# Designing an antibody Fv against a Flavobacterium limi DUF6913 protein

The target, a DUF6913 domain-containing protein from Flavobacterium limi (possibly one domain of it): MFLNYLKDFFIKKTLKNNLLNVKKEVFTSNVQTIGLLIDESDFSYSKLIIDELILNGITPGNIKVVVYRNKFRDKEEYEFPTFTKKHIDWNGEIKLPFLTEFIETEFDLLISYYDVQKPTLKLITNQSKAKFKVGFASIDKNINRWMINTSLSNYKLFVFELFKYLKNIK

The starting antibody Fv: VH: EVQLVESGGGLVQPGGSLRLSCAASGFFLSTYKIHWVRKAPGKGLEWVARIYAFQDITRYADSVKGRFTISADTSKNTAYLQMNSLRAEDTAVYYCSRKVNLDYTGFDYWGQGTLVTVSS VL: DIQMTQSPSSLSASVGDRVTITCRASQDIDNYLAWYQEKPGKAPKLLIYSASYLESGVPSRFSGSRSGTDFTLTISSLQPEDFATYYCQQGYSKIFTFGQGTKVEIK

In silico complex, binder last:
Amino acid sequence: MFLNYLKDFFIKKTLKNNLLNVKKEVFTSNVQTIGLLIDESDFSYSKLIIDELILNGITPGNIKVVVYRNKFRDKEEYEFPTFTKKHIDWNGEIKLPFLTEFIETEFDLLISYYDVQKPTLKLITNQSKAKFKVGFASIDKNINRWMINTSLSNYKLFVFELFKYLKNIK
Amino acid sequence: EVQLVESGGGLVQPGGSLRLSCAASGFFLSTYKIHWVRKAPGKGLEWVARIYAFQDITRYADSVKGRFTISADTSKNTAYLQMNSLRAEDTAVYYCSRKVNLDYTGFDYWGQGTLVTVSS
Amino acid sequence: DIQMTQSPSSLSASVGDRVTITCRASQDIDNYLAWYQEKPGKAPKLLIYSASYLESGVPSRFSGSRSGTDFTLTISSLQPEDFATYYCQQGYSKIFTFGQGTKVEIK
Repeated sequence: MFLNYLKDFFIKKTLKNNLLNVKKEVFTSNVQTIGLLIDESDFSYSKLIIDELILNGITPGNIKVVVYRNKFRDKEEYEFPTFTKKHIDWNGEIKLPFLTEFIETEFDLLISYYDVQKPTLKLITNQSKAKFKVGFASIDKNINRWMINTSLSNYKLFVFELFKYLKNIK
Repeated sequence: EVQLVESGGGLVQPGGSLRLSCAASGFFLSTYKIHWVRKAPGKGLEWVARIYAFQDITRYADSVKGRFTISADTSKNTAYLQMNSLRAEDTAVYYCSRKVNLDYTGFDYWGQGTLVTVSS
Repeated sequence: DIQMTQSPSSLSASVGDRVTITCRASQDIDNYLAWYQEKPGKAPKLLIYSASYLESGVPSRFSGSRSGTDFTLTISSLQPEDFATYYCQQGYSKIFTFGQGTKVEIK
């Protein structure tokens, strides 16, 4: 049995237990701090999304980014904190310091920028202490509070719809 | 509270060695890129070295390459600058600082500095 | 290495004056430019990041701008506490460099 299969099994078990107890709360605060959890396994959208957030009035220093990749290239210096499944313990526990710091940060908004369901990414979104969570409609409806129906490559539309929604809620 | 505290400065003869320490508190050292920046008497700021402990990547200014070694002990949340073959031009106040992982942000926290004097 | 050419090297101004310091990069560095204030006996303080964004707690009289490879720090109305040396710093490459500094003195 591969270690990755075992990790996925325990992660899925933890997610199932966590999602049974999800509470729904009304979000009414102005957004100043943003966490960006993004899957860059195929293409890097981080800077493009950050630029759209800044155009919508977010201060760059208030954005914290964590990147997932399927594979980690040794000695390549990534611009943002980057992890793979290898950085998750055999039992599915998240112990990597920048991930635990990201999860424990009470962002006003968490953007979970992945449109393919990966147990590790869903677990991080679920465990995050962010006040409001947004992601793609293709992801399990209990993971995010608000879901946007667009594609990964259409980051401009994603951010446009996000801020359109944020301006209309009370 | 985020703090960086440098130590290990002092008087040393040319050709000698010193090891500087940068003790971090209020954050995990491995989360950030840790830098050494120095200011020599009558001169401006000069970047010296950087470590990103998570990826085990180090970078050095040409002026110190081969003589200085930056390292980290994440269990002690401390970075180090081993300075060998010291020269008079290495005399400076040495600052430890951190950079947010977003490369377009600057050095947001600095220590108070530690003085290194290289003199006969 | 990317060279940062800062001007002037020093200037004298009165309280209330508008002060402008410029910094030129030897190549395109996008917006990866920061400004620092250094006072005697103290660690440098970040003022401006990403060329034009004010660091938290920095007075609004400080502003930064970019035109191509030319960057400008402006103090709109100089105050007594603004006596300091100011540095630009590029963060584009993996080998960082500072400008040589601009000392601001009150007449």

Numbering runs sequentially along each chain, and antibody residues are marked VH or VL. The target site includes helix residues such as Ile50, Pro60, His87 and Phe98, and a loop stretch from Glu76 to Thr82. Every structure and outcome here comes from computation, with nothing measured experimentally.

## The patch around target Phe98 and the acidic loop

Problem, step 1. What happens with valine in place of both VH Phe54 (CDR-H2) and VH Tyr104 (CDR-H3)?

Solution. The variant is expected to be a much weaker binder, and the starting design stays. VH Phe54 normally rests against target Phe72, His87, Leu96 and Phe98, while VH Tyr104 covers target Ile50 and Pro60. Valine is probably too short to replace these rings, but no reliable pose emerges, and neither mutation can be blamed alone.

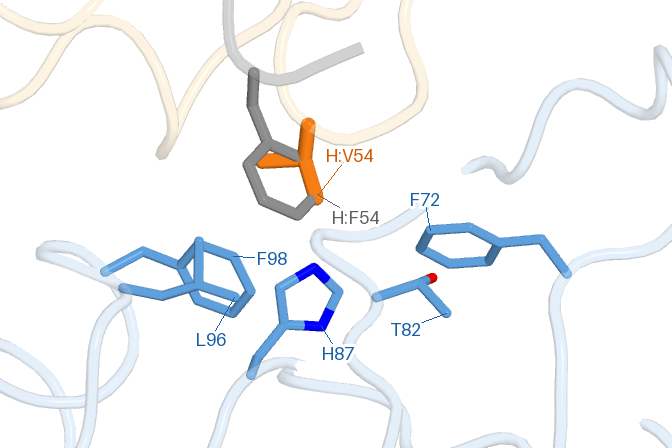
Valine in place of VH Phe54 near target Phe72, His87, Leu96 and Phe98, with the old side chain gray, the new one orange and the target's residues blue. The close-ups each come from a single predicted structure, whose polar contacts are dashed; the text goes by what most predictions agree on, which may be fewer bonds.

Problem, step 2. How does the design fare with arginine in place of VH Lys33 (CDR-H1) and phenylalanine in place of VL Tyr53 (CDR-L2)?

Solution. This pair is expected to be a stronger binder and becomes the best design so far. VH Arg33 keeps lysine's salt bridge to target Glu77, packs against that residue and hydrogen-bonds to the target Tyr78 backbone, plausibly because its guanidinium offers more donors. The VL ring keeps target Pro60 and trades Ile54 for Thr59. VH Arg59 loses its bridge to target Glu77.

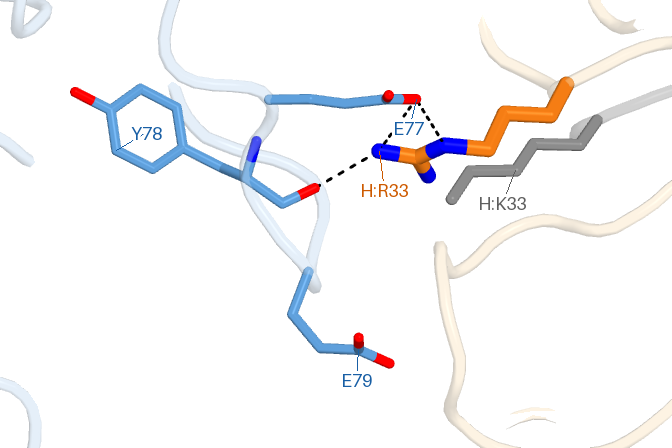
Arginine in place of VH Lys33, with target Glu77, Tyr78 and Glu79.

Problem, step 3. What follows from methionine in place of VH Phe54 and lysine in place of VH Leu102 (CDR-H3)?

Solution. A much weaker binder is expected, so both are dropped. The complex cannot be modelled with confidence. Methionine removes the ring from the target Phe98 patch, and lysine adds charge where leucine lies against target Glu77 and Glu79, with a backbone hydrogen bond to the latter. Either could contribute.

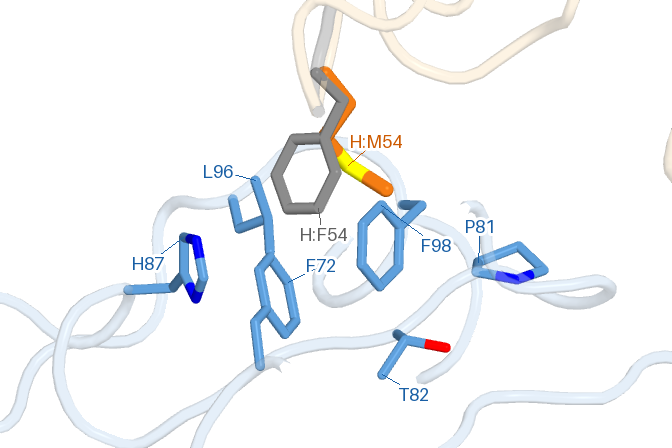
Methionine in place of VH Phe54, laid onto the earlier design's pose, with target Phe72, His87, Leu96 and Phe98.

Problem, step 4. What if methionine in place of VH Phe54 comes with tyrosine in place of VL Phe53?

Solution. Again the variant is expected to be a much weaker binder, with no dependable pose, and is set aside. Tyrosine merely restores the starting residue beside target Pro60, so suspicion falls on methionine. A flexible hydrophobic chain may be a poor substitute for a flat ring.

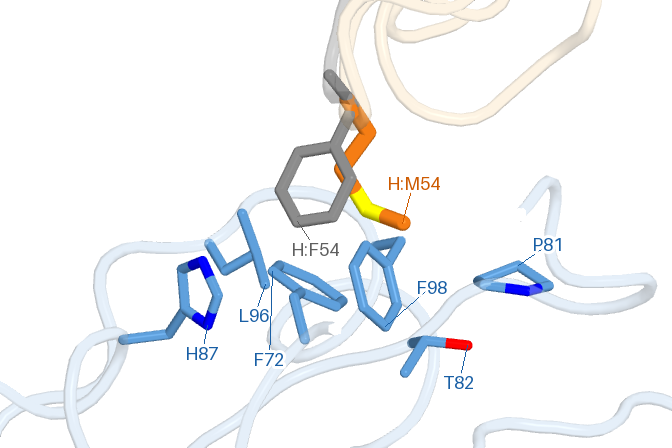
Methionine in place of VH Phe54, with target Phe72, His87, Leu96 and Phe98.

Problem, step 5. What do serine in place of VH Thr31 (CDR-H1) and histidine in place of VH Phe54 do?

Solution. The result is expected to be a stronger binder, and both mutations carry forward. VH His54 gives up target Phe72 but retains His87, Leu96 and Phe98, and adds a hydrogen bond to the target Thr82 backbone. VH Ser31 hydrogen-bonds to the backbone of target Phe98, where threonine only packed. The patch seems to suit a ring with a polar edge, though the credit cannot be divided.

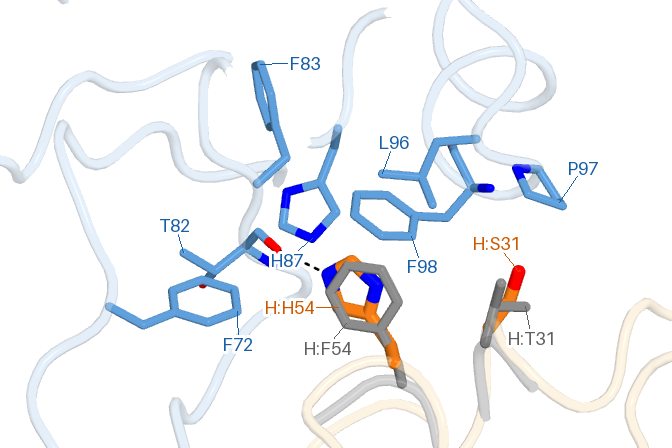
Histidine in place of VH Phe54 and serine in place of VH Thr31, with target Thr82, His87, Leu96 and Phe98.

Problem, step 6. What is the effect of leucine in place of VH Gln55 and aspartate in place of VH Arg59, both in CDR-H2?

Solution. This design is expected to be a much weaker binder and is discarded. Glutamine hydrogen-bonds to the backbone of target Glu76 and Tyr78, whereas leucine only leans on target Phe72 and Glu77. VH Arg59 just grazes the loop, and aspartate makes no lasting contact. Lost hydrogen bonds and negative charge near an acidic loop may outweigh two new salt bridges, VL Asp30 to target Lys47 and VL Lys94 to target Glu77.

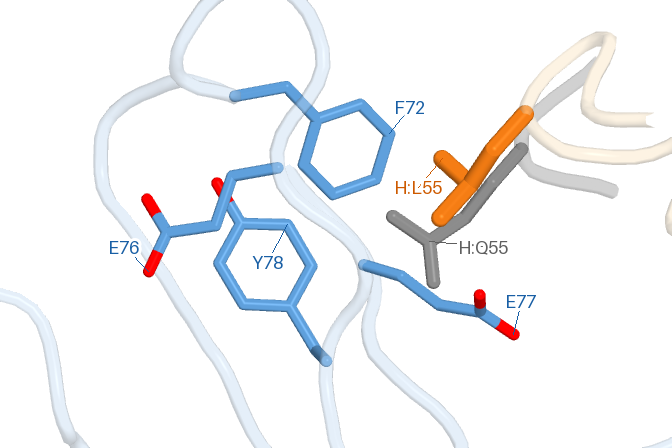
Leucine in place of VH Gln55, with target Phe72, Glu76, Glu77 and Tyr78.

## CDR-H3 and CDR-H1, from target Phe80 to Pro97

Problem, step 7. How does the Fv respond to arginine in place of VH Ser31 and glycine in place of VH Asn101?

Solution. It is expected to be a much weaker binder, so the step 5 design stays. No trustworthy pose shows why. Arginine may be too bulky where serine bonds to the target Phe98 backbone, and glycine removes the side chain resting on target Phe80 and may loosen CDR-H3.

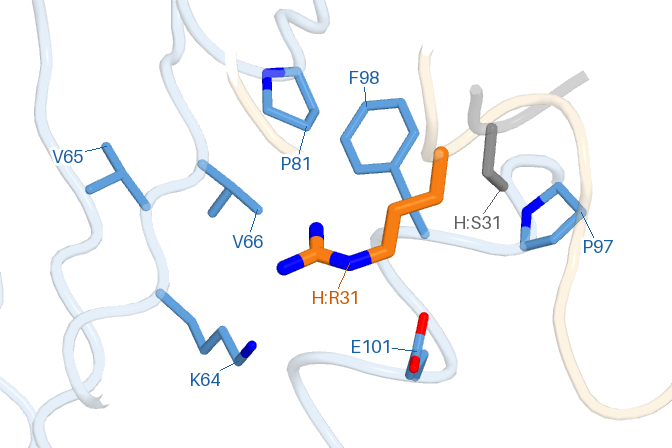
Arginine in place of VH Ser31, with target Pro97, Phe98 and Glu101.

Problem, step 8. What comes of methionine in place of VH Phe28 (CDR-H1) and tryptophan in place of VH Leu102?

Solution. An equally strong binder is expected, roughly speaking, and neither mutation is kept. Methionine touches target Pro97 as phenylalanine does. Tryptophan leaves leucine's partners, target Glu77 and Glu79, and spreads over target Pro60, Gly61, Ile63, Lys64, Val65 and Phe80. However, CDR-H3 loses its backbone hydrogen bonds to target Glu79, which may cancel the extra packing.

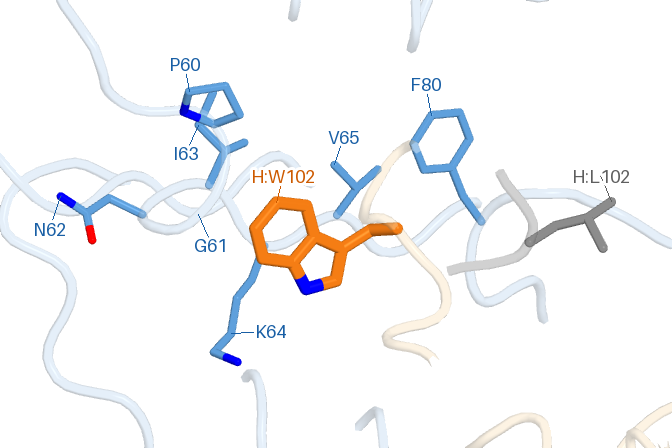
Tryptophan in place of VH Leu102, with the old binder laid onto the new pose, beside target Pro60, Ile63, Val65 and Phe80.

Problem, step 9. What about histidine in place of VH Phe28 and proline in place of VH Asp103?

Solution. The variant is expected to be a stronger binder and takes over as the best design so far. Histidine keeps the target Pro97 contact. Aspartate makes a backbone hydrogen bond to target Glu79 but puts like charges close together; proline gives up that bond and packs on target Glu79 and Phe80. Relieved repulsion and a stiffer loop are plausible reasons, although proline is not tested alone. Salt bridges also form from VH Arg59 to target Glu77 and VL Asp30 to target Lys47.

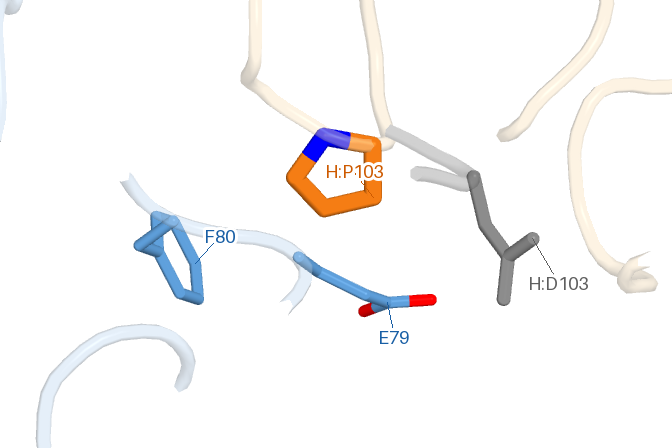
Proline in place of VH Asp103, with target Glu79 and Phe80.

## The surface around target Pro60 and the flanking contacts

Problem, step 10. What changes with isoleucine in place of VH Ser30 (CDR-H1) and tyrosine in place of VL Phe53?

Solution. The design is expected to be about as strong a binder, and the step 9 design remains. Isoleucine settles against target Pro97, which serine only brushes. Tyrosine keeps target Thr59 and Pro60 but loses Ile54. These differences may be minor or may offset each other.

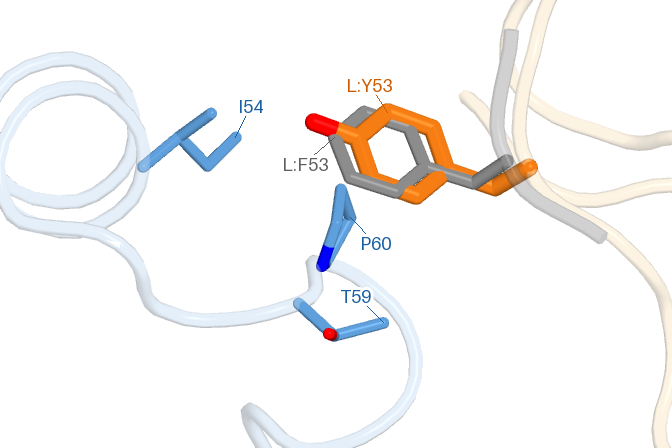
Tyrosine in place of VL Phe53, with target Ile54, Thr59 and Pro60.

Problem, step 11. What results from isoleucine in place of VH Tyr104 and valine in place of the framework residue VL Tyr49?

Solution. A weaker binder is expected, and both tyrosines stay. The replacements still touch target Pro60, but VH Ile104 loses target Ile50, and VL Val49 loses both packing and a backbone hydrogen bond at target Gly61. VH Leu102 picks up target Ile50 and Pro60, apparently without making up for the rings' reach.

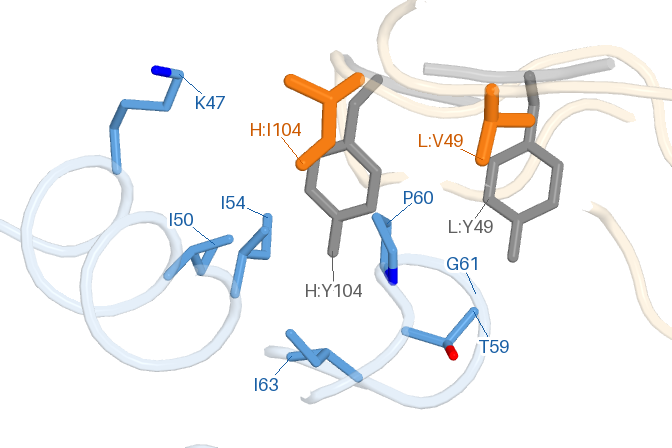
Isoleucine in place of VH Tyr104 and valine in place of VL Tyr49, with target Ile50, Pro60 and Gly61.

Problem, step 12. How do tyrosine in place of VL Phe53 and valine in place of VL Lys94 (CDR-L3) perform?

Solution. This is expected to be a comparable binder, so nothing is carried forward. Tyrosine again holds target Thr59 and Pro60 without Ile54, and neither residue at VL 94 steadily touches the target. Either ring seems acceptable at VL 53, suggesting that VH Arg33 matters more in step 2.

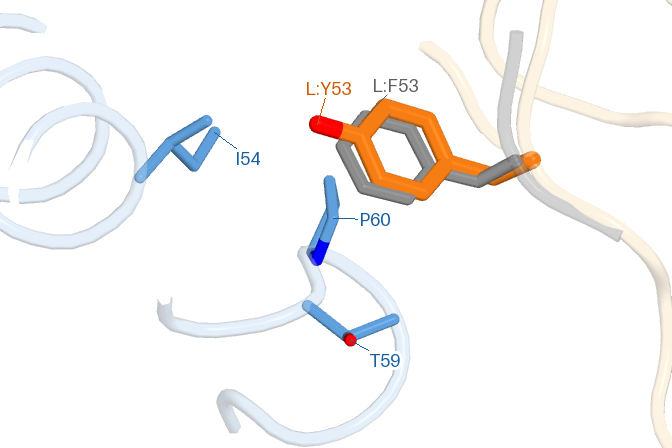
Tyrosine in place of VL Phe53, beside target Ile54, Thr59 and Pro60.

Problem, step 13. What happens with valine in place of VH Leu102 and alanine in place of VL Ser52 (CDR-L2)?

Solution. The pair is expected to be a weaker binder and is left behind. Leucine packs on target Phe80, while the shorter valine only skims target Ile50, Pro60, Ile63 and Phe80. VH Tyr104 also leaves target Ile50, and new hydrogen bonds to target Lys47 and Glu101 do not appear to compensate. VL 52 has no stable contact either way, making valine the likelier cause.

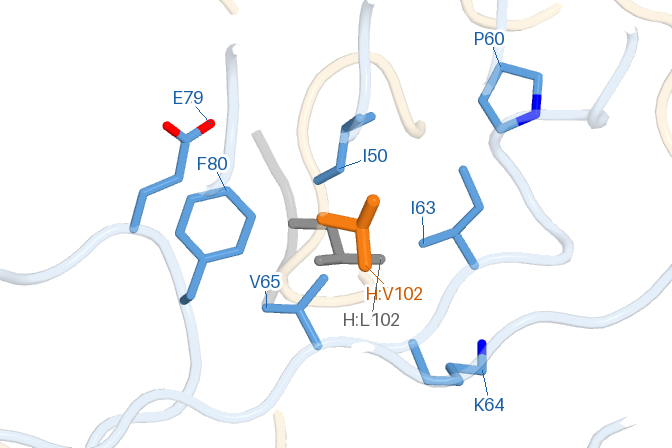
Valine in place of VH Leu102, with target Ile50, Pro60, Ile63 and Phe80.

Problem, step 14. What is the effect of lysine in place of VH Arg50 (CDR-H2) and threonine in place of VL Tyr32 (CDR-L1)?

Solution. The variant is expected to be a binder of similar strength and is not adopted. Lysine preserves the salt bridge to target Glu77. Threonine loses tyrosine's packing on target Lys47, a contact that seems dispensable.

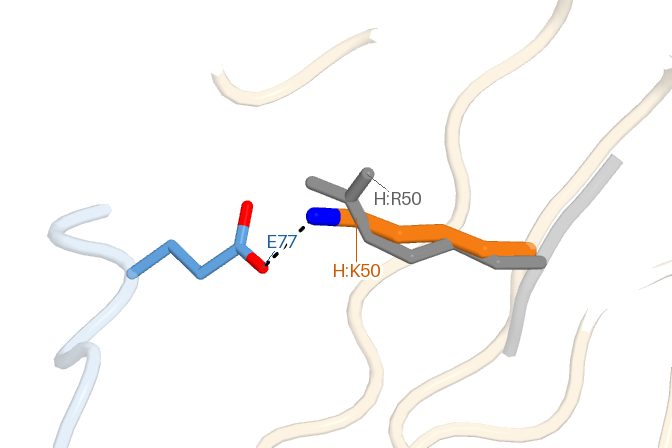
Lysine in place of VH Arg50, with target Glu77.

## The whole interface

The best design overall comes from step 9, carrying VH His28, Ser31, Arg33, His54 and Pro103, plus VL Phe53. It has a confidently modelled interface and is expected to be a much stronger binder than the starting Fv.

Its sequence: VH: EVQLVESGGGLVQPGGSLRLSCAASGFHLSSYRIHWVRKAPGKGLEWVARIYAHQDITRYADSVKGRFTISADTSKNTAYLQMNSLRAEDTAVYYCSRKVNLPYTGFDYWGQGTLVTVSS VL: DIQMTQSPSSLSASVGDRVTITCRASQDIDNYLAWYQEKPGKAPKLLIYSASFLESGVPSRFSGSRSGTDFTLTISSLQPEDFATYYCQQGYSKIFTFGQGTKVEIK

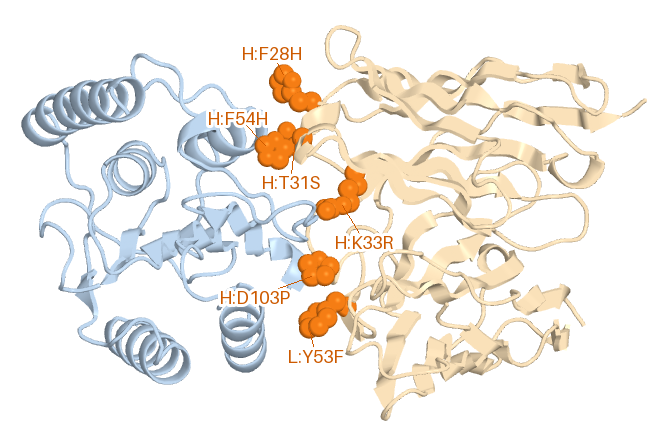
The whole final complex, with the target pale blue, the binder pale orange and the side chains that differ from the start as orange spheres.

At the target's acidic loop, the predictions favor positive charge around Glu77: arginine at VH 33 and 59, and arginine or lysine at VH 50. They also favor VH Gln55 for backbone hydrogen bonds, and an uncharged proline at VH 103 beside target Glu79.

Against target His87, Leu96 and Phe98, they favor a ring at VH 54, with histidine and a small serine at VH 31 the best pairing tried. Around target Ile50, Pro60 and Phe80, they favor tyrosines at VH 104 and VL 49, either phenylalanine or tyrosine at VL 53, and a hydrophobic residue at least as large as leucine at VH 102.

Since the mutations come in pairs, these preferences remain inferences. The predictions argue against swapping the rings at VH 54, VH 104 and VL 49 for aliphatic chains, placing acids near the target's glutamates, and counting on extra contacts that cost backbone hydrogen bonds without relieving a repulsion.